Q: The target is thioredoxin from Bacillales.

Target sequence: MKKLTLLSEVKDHVETNPVSLLFIKMANCGVCDATLEKTVQLLQSYPEIPAGVVSIEDTPSLAGEWLVFTAPTILLFMEGKEVHRQSRIVVFGELENALHRAKKVSTE

Starting minibinder: QEIRFEDDPEGRDARLRIPVRVGDREATVYARAWLDDDTGLWLVRFGAPVFVNGLPQPLAELVVEVRREERPAAARAFIDEVEAQ

Backbone model:
Amino acid sequence: MKKLTLLSEVKDHVETNPVSLLFIKMANCGVCDATLEKTVQLLQSYPEIPAGVVSIEDTPSLAGEWLVFTAPTILLFMEGKEVHRQSRIVVFGELENALHRAKKVSTE
Amino acid sequence: QEIRFEDDPEGRDARLRIPVRVGDREATVYARAWLDDDTGLWLVRFGAPVFVNGLPQPLAELVVEVRREERPAAARAFIDEVEAQ
Repeated sequence: MKKLTLLSEVKDHVETNPVSLLFIKMANCGVCDATLEKTVQLLQSYPEIPAGVVSIEDTPSLAGEWLVFTAPTILLFMEGKEVHRQSRIVVFGELENALHRAKKVSTE
Repeated sequence: QEIRFEDDPEGRDARLRIPVRVGDREATVYARAWLDDDTGLWLVRFGAPVFVNGLPQPLAELVVEVRREERPAAARAFIDEVEAQ
């Protein structure tokens, strides 16, 4: 998963890909790290979906840009628009459903 | 201050950033908005974060669906709610 540190990099990731996933974490967060591992494993089934990881400490302007106030937070974008969001406790069944739908629409 | 959303060039999403005052403190109201092509309504997410120990926490949050011309009134109502805290 690509590490992003600048807001411009995060915006480029979201805006230039037809589908993209953004994983927002914070430092020294065991839940974030465990959730990230599970997310990376799930994304092995979706290699066509680019994913980036960003730390709130590196890019605090994320709070205002996409209204991200907690970690971990997972955002899924299609055509630059947020289509799925989960925060704190991730329900991976719902995340997988959102990834599957995004893959299906993007390949049509 | 005048409430004007910054729309993308194609008119399909928008954002807002307005400084506000909460008691003797300053905060910022943010919004992101997306047009739902099926309904013609805008889904608008509002937030007013503060930072505690370097981590954001919201003073308030709101999600509404409104017509395009109703976006400024929704923002005014949210700003008034934040300023009243």

A: The structures and binding effects discussed here, however plausible, are computed rather than measured.

Q: With P49A in the binder, is binding tightened or loosened?

A: Tightened, the prediction suggests, so this candidate becomes the incumbent. Alanine on strand 3 rests against target F69, as proline did. Binder Y30 gains packing on target A63 and F69, and binder R15 gains a hydrogen bond to the target's E65 backbone, while binder E61 draws away from F69. Removing the proline ring may let neighbouring residues settle closer.

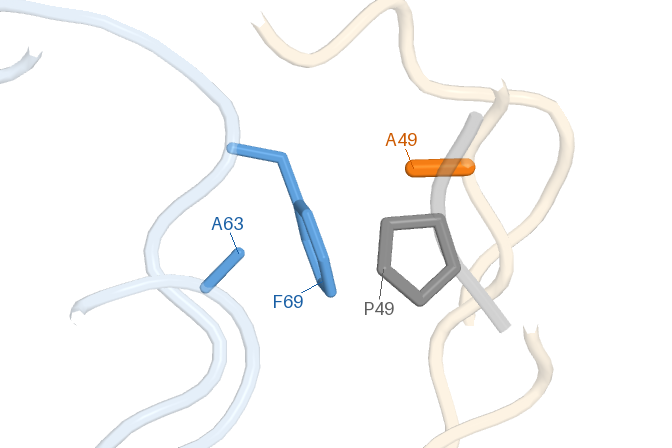
P49A beside target A63 and F69, with the old side chain gray, the new one orange and target residues blue. Dashes in these pictures mark polar contacts in a single prediction; the text follows the consensus of the predictions, so the two can differ.

Q: Does the Y30S candidate show enhanced affinity over the incumbent?

A: No, predicted affinity is greatly diminished. The strand 2 tyrosine covers target A63, G64, L67 and F69, and with serine no reliable binding arrangement emerges. A small polar side chain probably cannot cover this largely nonpolar patch.

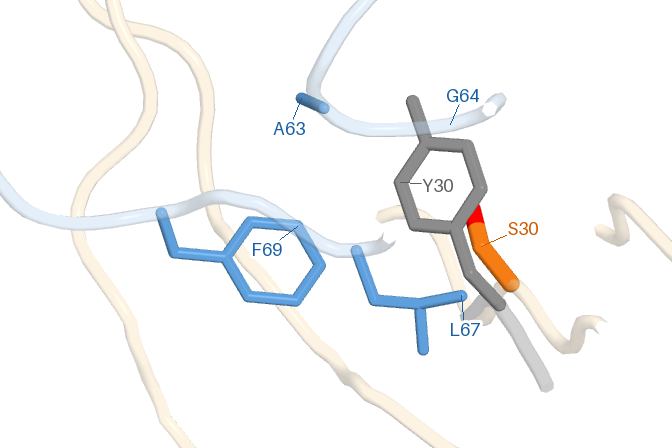
Y30S with target A63, G64, L67 and F69.

Q: Does R15Y render the binder less effective?

A: Yes, it is predicted to bind less well. Arginine on strand 1 makes a salt bridge with target E65 and a hydrogen bond to its backbone. Tyrosine instead lies against target G64 and bonds to that backbone. Binder R32 gains contact with target L67, while binder W34 loses target E82. The new contacts apparently cannot replace the charge pair.

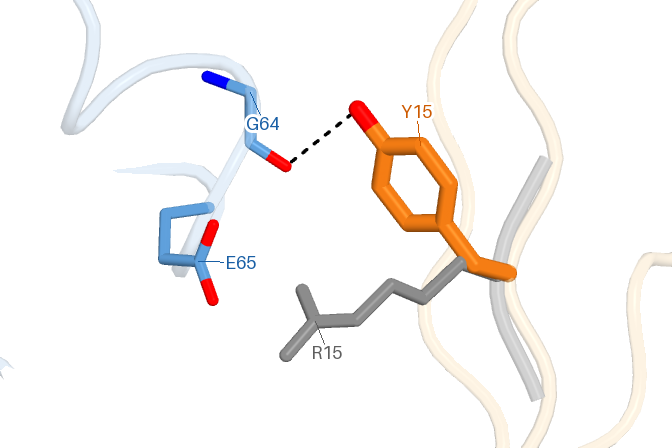
R15Y with target G64 and E65.

Q: Would Y30Q, A31M and F46Y together help or hurt the interaction?

A: Hurt, and badly, in the prediction, which cannot place the binder with confidence. Binder A31 and F46 only graze target L67 in the incumbent. Losing the Y30 ring is a plausible cause, given Y30S, but this candidate does not separate the three mutations.

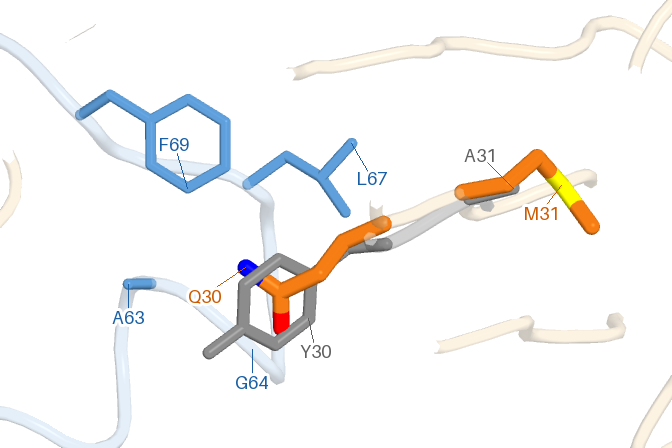
Y30Q and A31M with target A63, G64, L67 and F69.

Q: Is F46N with E61D a gain, a loss or neutral for binding?

A: A large predicted loss, with no dependable docking. Binder F46 and E61 only brush target L67 and F69, respectively, so direct contacts explain little. The phenylalanine on strand 3 may support the binder's own fold.

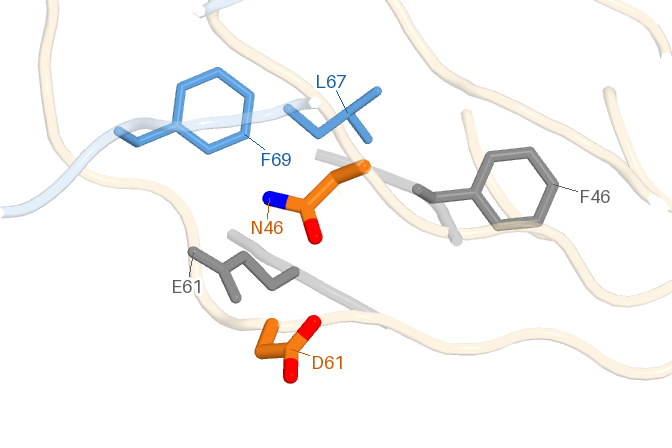
F46N and E61D laid onto the incumbent's pose, near target L67 and F69.

Q: Following R45N, L55R and E61R, how does the binder compare with the incumbent?

A: It is expected to bind far worse, and its placement becomes uncertain. In the incumbent, R45 lies against target L67 and R85, despite sharing R85's charge, and L55 meets target I56 and E57. Binder E61 hardly reaches target F69. Both packing and charge change, so the cause is unresolved.

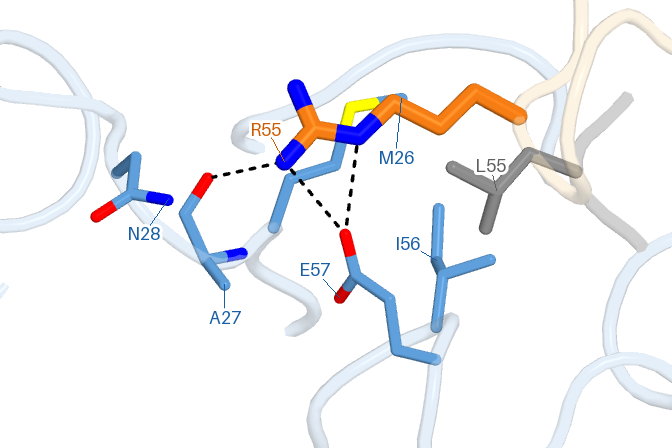
L55R with target M26, A27, N28, I56 and E57.

Q: With F46K alone, is binding tightened or loosened?

A: Greatly loosened, by the look of the prediction, which finds no convincing complex. Since binder F46 only skims target L67, a charged replacement may be disturbing the sheet that presents the binding residues.

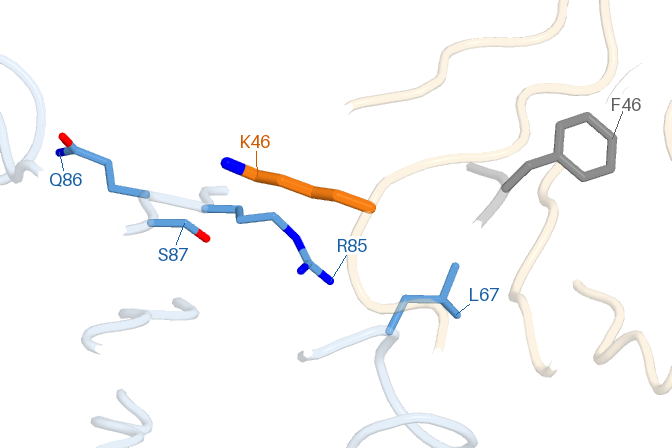
F46K laid onto the incumbent's pose, near target L67, R85, Q86 and S87.

Q: Does R32H enhance affinity over the incumbent?

A: Yes, computed affinity is enhanced, and the mutation is kept. Arginine on strand 2 donates a hydrogen bond to the target's E65 backbone, whereas histidine sits at the fringe of target E65, W66 and L67. Binder W34 also loses its packing on target E82. These contacts do not explain the improvement.

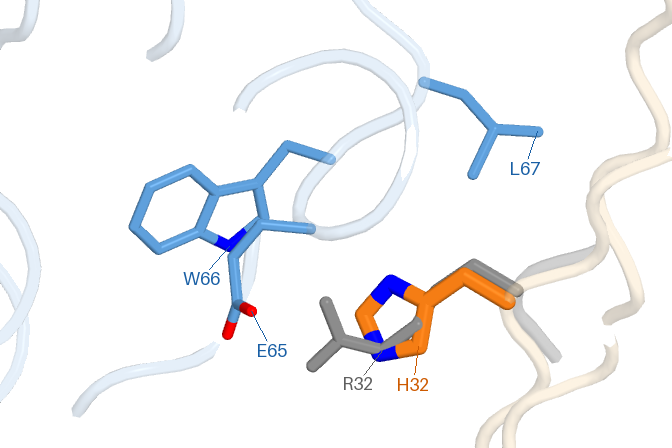
R32H with target E65, W66 and L67.

Q: Do I3V and P58L make the binder less effective?

A: No, it is predicted to bind more effectively, and both carry forward. Binder position 3, in a loop, has no lasting target contact either way. On strand 4, proline meets target F69 and T70, while leucine meets just F69. Leucine may fit that aromatic ring better, though this pair alone cannot assign the credit.

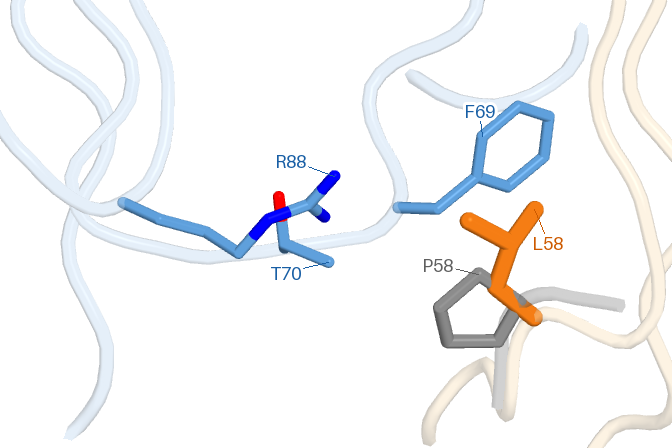
P58L with target F69, T70 and R88.

Q: Would L35R, V50L and L62D help or hurt?

A: Help, according to the prediction, making this candidate the incumbent. Binder position 35 trades a backbone hydrogen bond to target K81 for a glancing touch, and positions 50 and 62 make no steady target contact before or after. Binder F51 gains packing on target P60. The benefit may be indirect, and no single mutation can claim it.

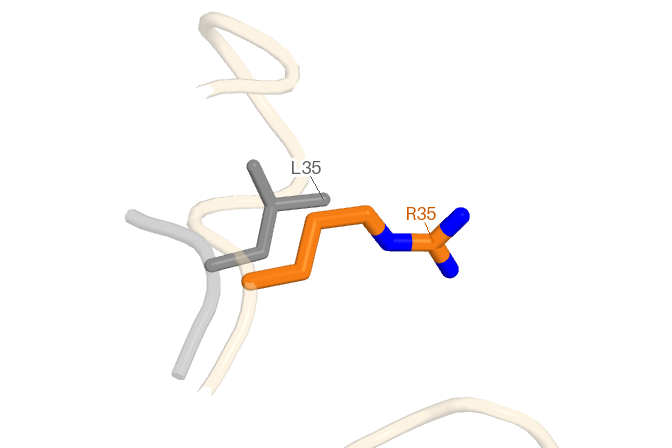
L35R, with no target residue close enough to draw.

Q: How would you label A84R: gain, loss or neutral?

A: Neutral for predicted binding, so the incumbent stays. Neither residue at this position in the binder's helix engages the target.

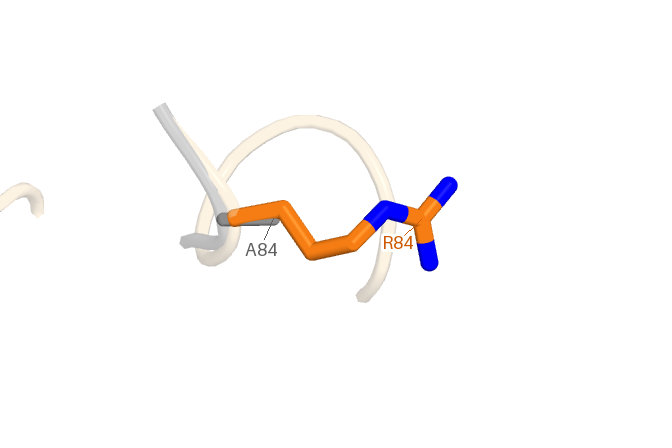
A84R, with no target residue within drawing range.

Q: Following F46M, F51G and L55A, how does binding compare with the incumbent's?

A: It is modelled as worse. Glycine gives up binder F51's contact with target P60. Alanine replaces binder L55's packing on target E57 with faint contact at target M26 and I56. Methionine grazes target L67 as phenylalanine did, and binder R35 gains a backbone hydrogen bond to target K81. Shrinking two hydrophobic side chains plausibly costs packing, but F46M could also contribute.

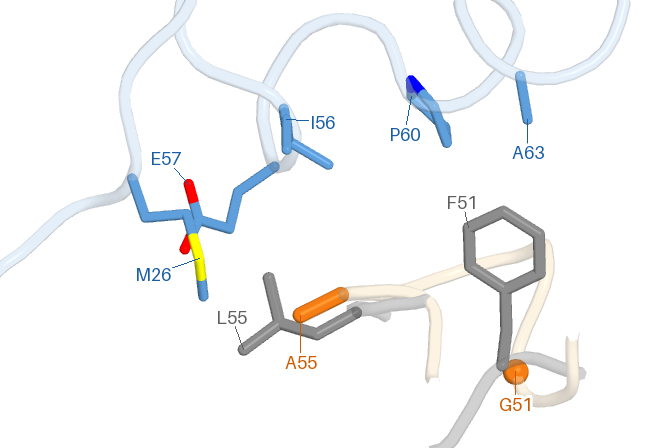
L55A and F51G with target M26, I56, E57, P60 and A63.

Q: With E61R alone, is binding tightened or loosened?

A: Sharply loosened in the prediction, with no trustworthy placement. This strand 4 glutamate now sits just within reach of target R88, so arginine could turn attraction into repulsion. That may also have contributed to the earlier result with R45N and L55R.

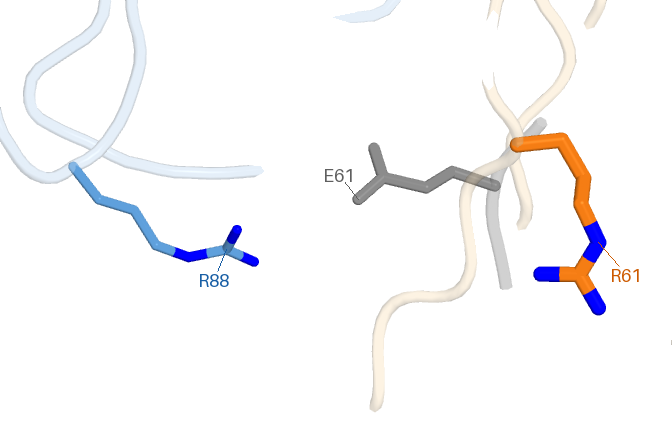
E61R laid onto the incumbent's pose, near target R88.

Q: Does the candidate with R15N, F46Y and A49L show enhanced affinity?

A: No, expected affinity is much diminished, and no clear binding mode emerges. It removes the arginine paired with target E65, alters the ring skimming target L67 and enlarges the alanine against target F69. Lost charge pairing, a disturbed fold or crowding could each matter.

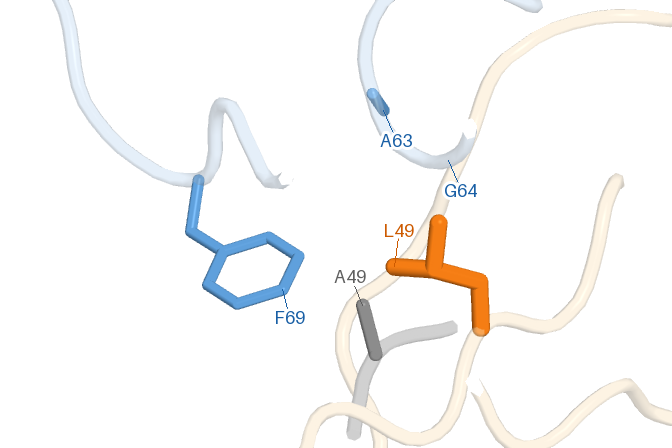
A49L with target A63, G64 and F69.

Q: Does V3I render the binder less effective?

A: No, it is about equally effective in the prediction, and valine stays. Neither residue holds a target contact. Since this reverses I3V, it points to P58L as the likely source of that pair's gain.

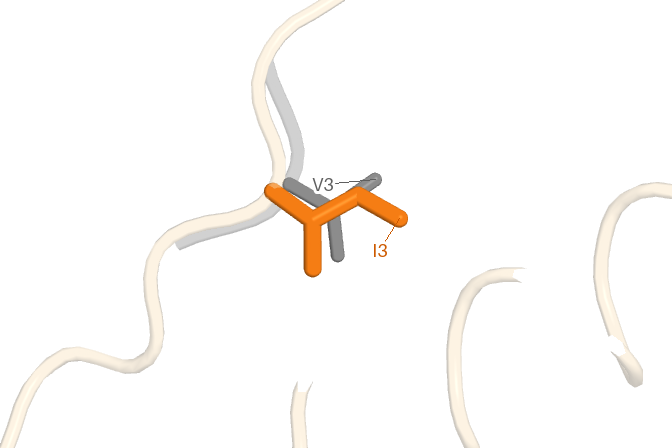
V3I, with no target residue near enough to show.

Q: Would P56I help or hurt the interaction?

A: Hurt, by a large predicted margin. The binder's proline on strand 4 nestles against target I56 and F69, and with isoleucine the complex is uncertain. Hydrophobic character alone seems insufficient here; proline's compact shape or backbone constraint may be needed.

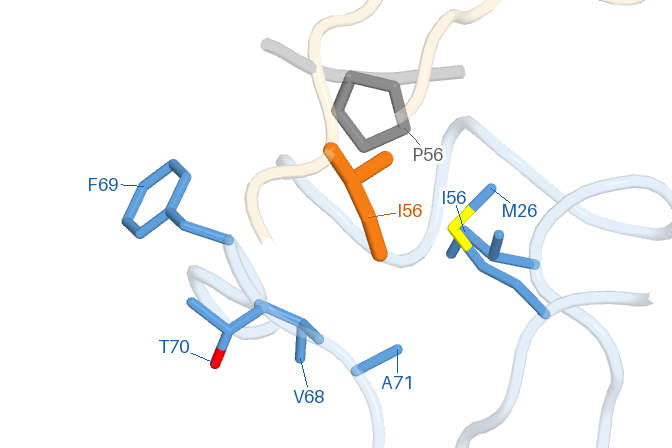
Binder P56I with target M26, I56, V68, F69, T70 and A71.

Q: Is F51W a gain, a loss or neutral?

A: Neutral for computed binding, so phenylalanine stays. Tryptophan on strand 3 keeps the contact with target P60 and also reaches target A63. Either aromatic ring seems to cover the proline adequately, and the extra reach brings no evident benefit.

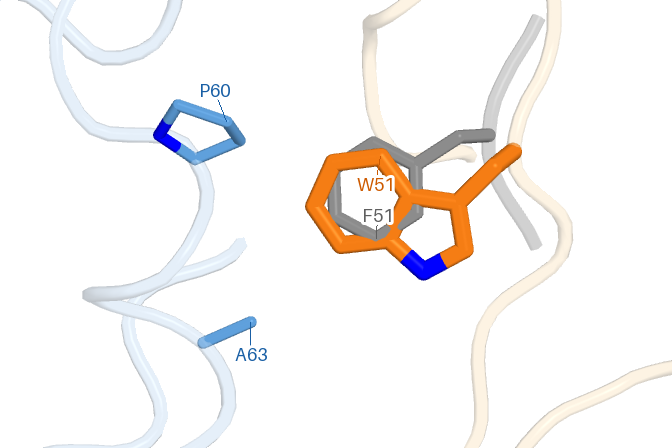
F51W with target P60 and A63.

Q: Following P56D, how does the binder compare with the incumbent?

A: It is predicted to bind far worse. Aspartate still meets target F69 but loses target I56, while binder F51 and L55 lose their packing on target P60 and E57. A new salt bridge from binder R45 to target E82 does not compensate. A charge probably suits this nonpolar spot poorly, and both replacements suggest that proline positions the surrounding segment.

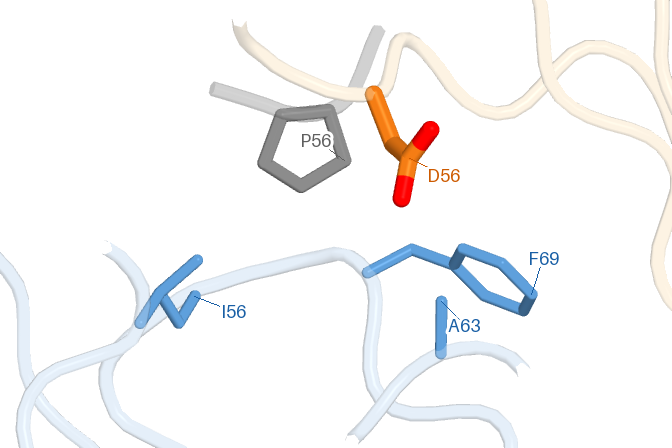
Binder P56D with target I56, A63 and F69.

Q: Which design comes out best overall?

A: The one carrying P49A, R32H, I3V, P58L, L35R, V50L and L62D. It is predicted to bind far better than the starting design, with a confidently modelled interface.

Final sequence: QEVRFEDDPEGRDARLRIPVRVGDREATVYAHAWRDDDTGLWLVRFGAALFVNGLPQLLAEDVVEVRREERPAAARAFIDEVEAQ

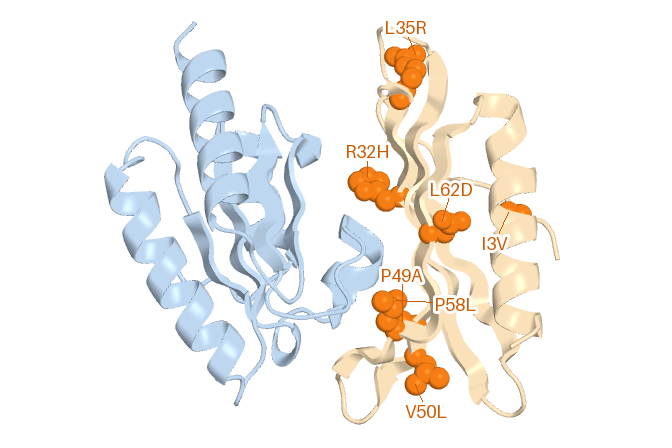
The whole final complex, with the target pale blue, the binder pale orange and side chains that differ from the start as orange spheres.

Q: What does this target want from a binder?

A: The predictions favor nonpolar cover around target F69: an aromatic Y30 that also spans target A63, G64 and L67, a small alanine at binder position 49, proline at 56 and leucine at 58. They also favor binder R15 paired with target E65, and an aromatic ring at binder position 51 over target P60. Binder W34, R45 and L55 add packing, though their individual worth is untested, and histidine is preferred to arginine at 32 for unclear reasons.

They disfavor shrinking binder Y30 to a polar side chain, replacing P56, giving up the R15 salt bridge or putting arginine at 61, near target R88. Binder F46 also looks best left alone: it has little target contact, yet every candidate that alters it is predicted to bind worse.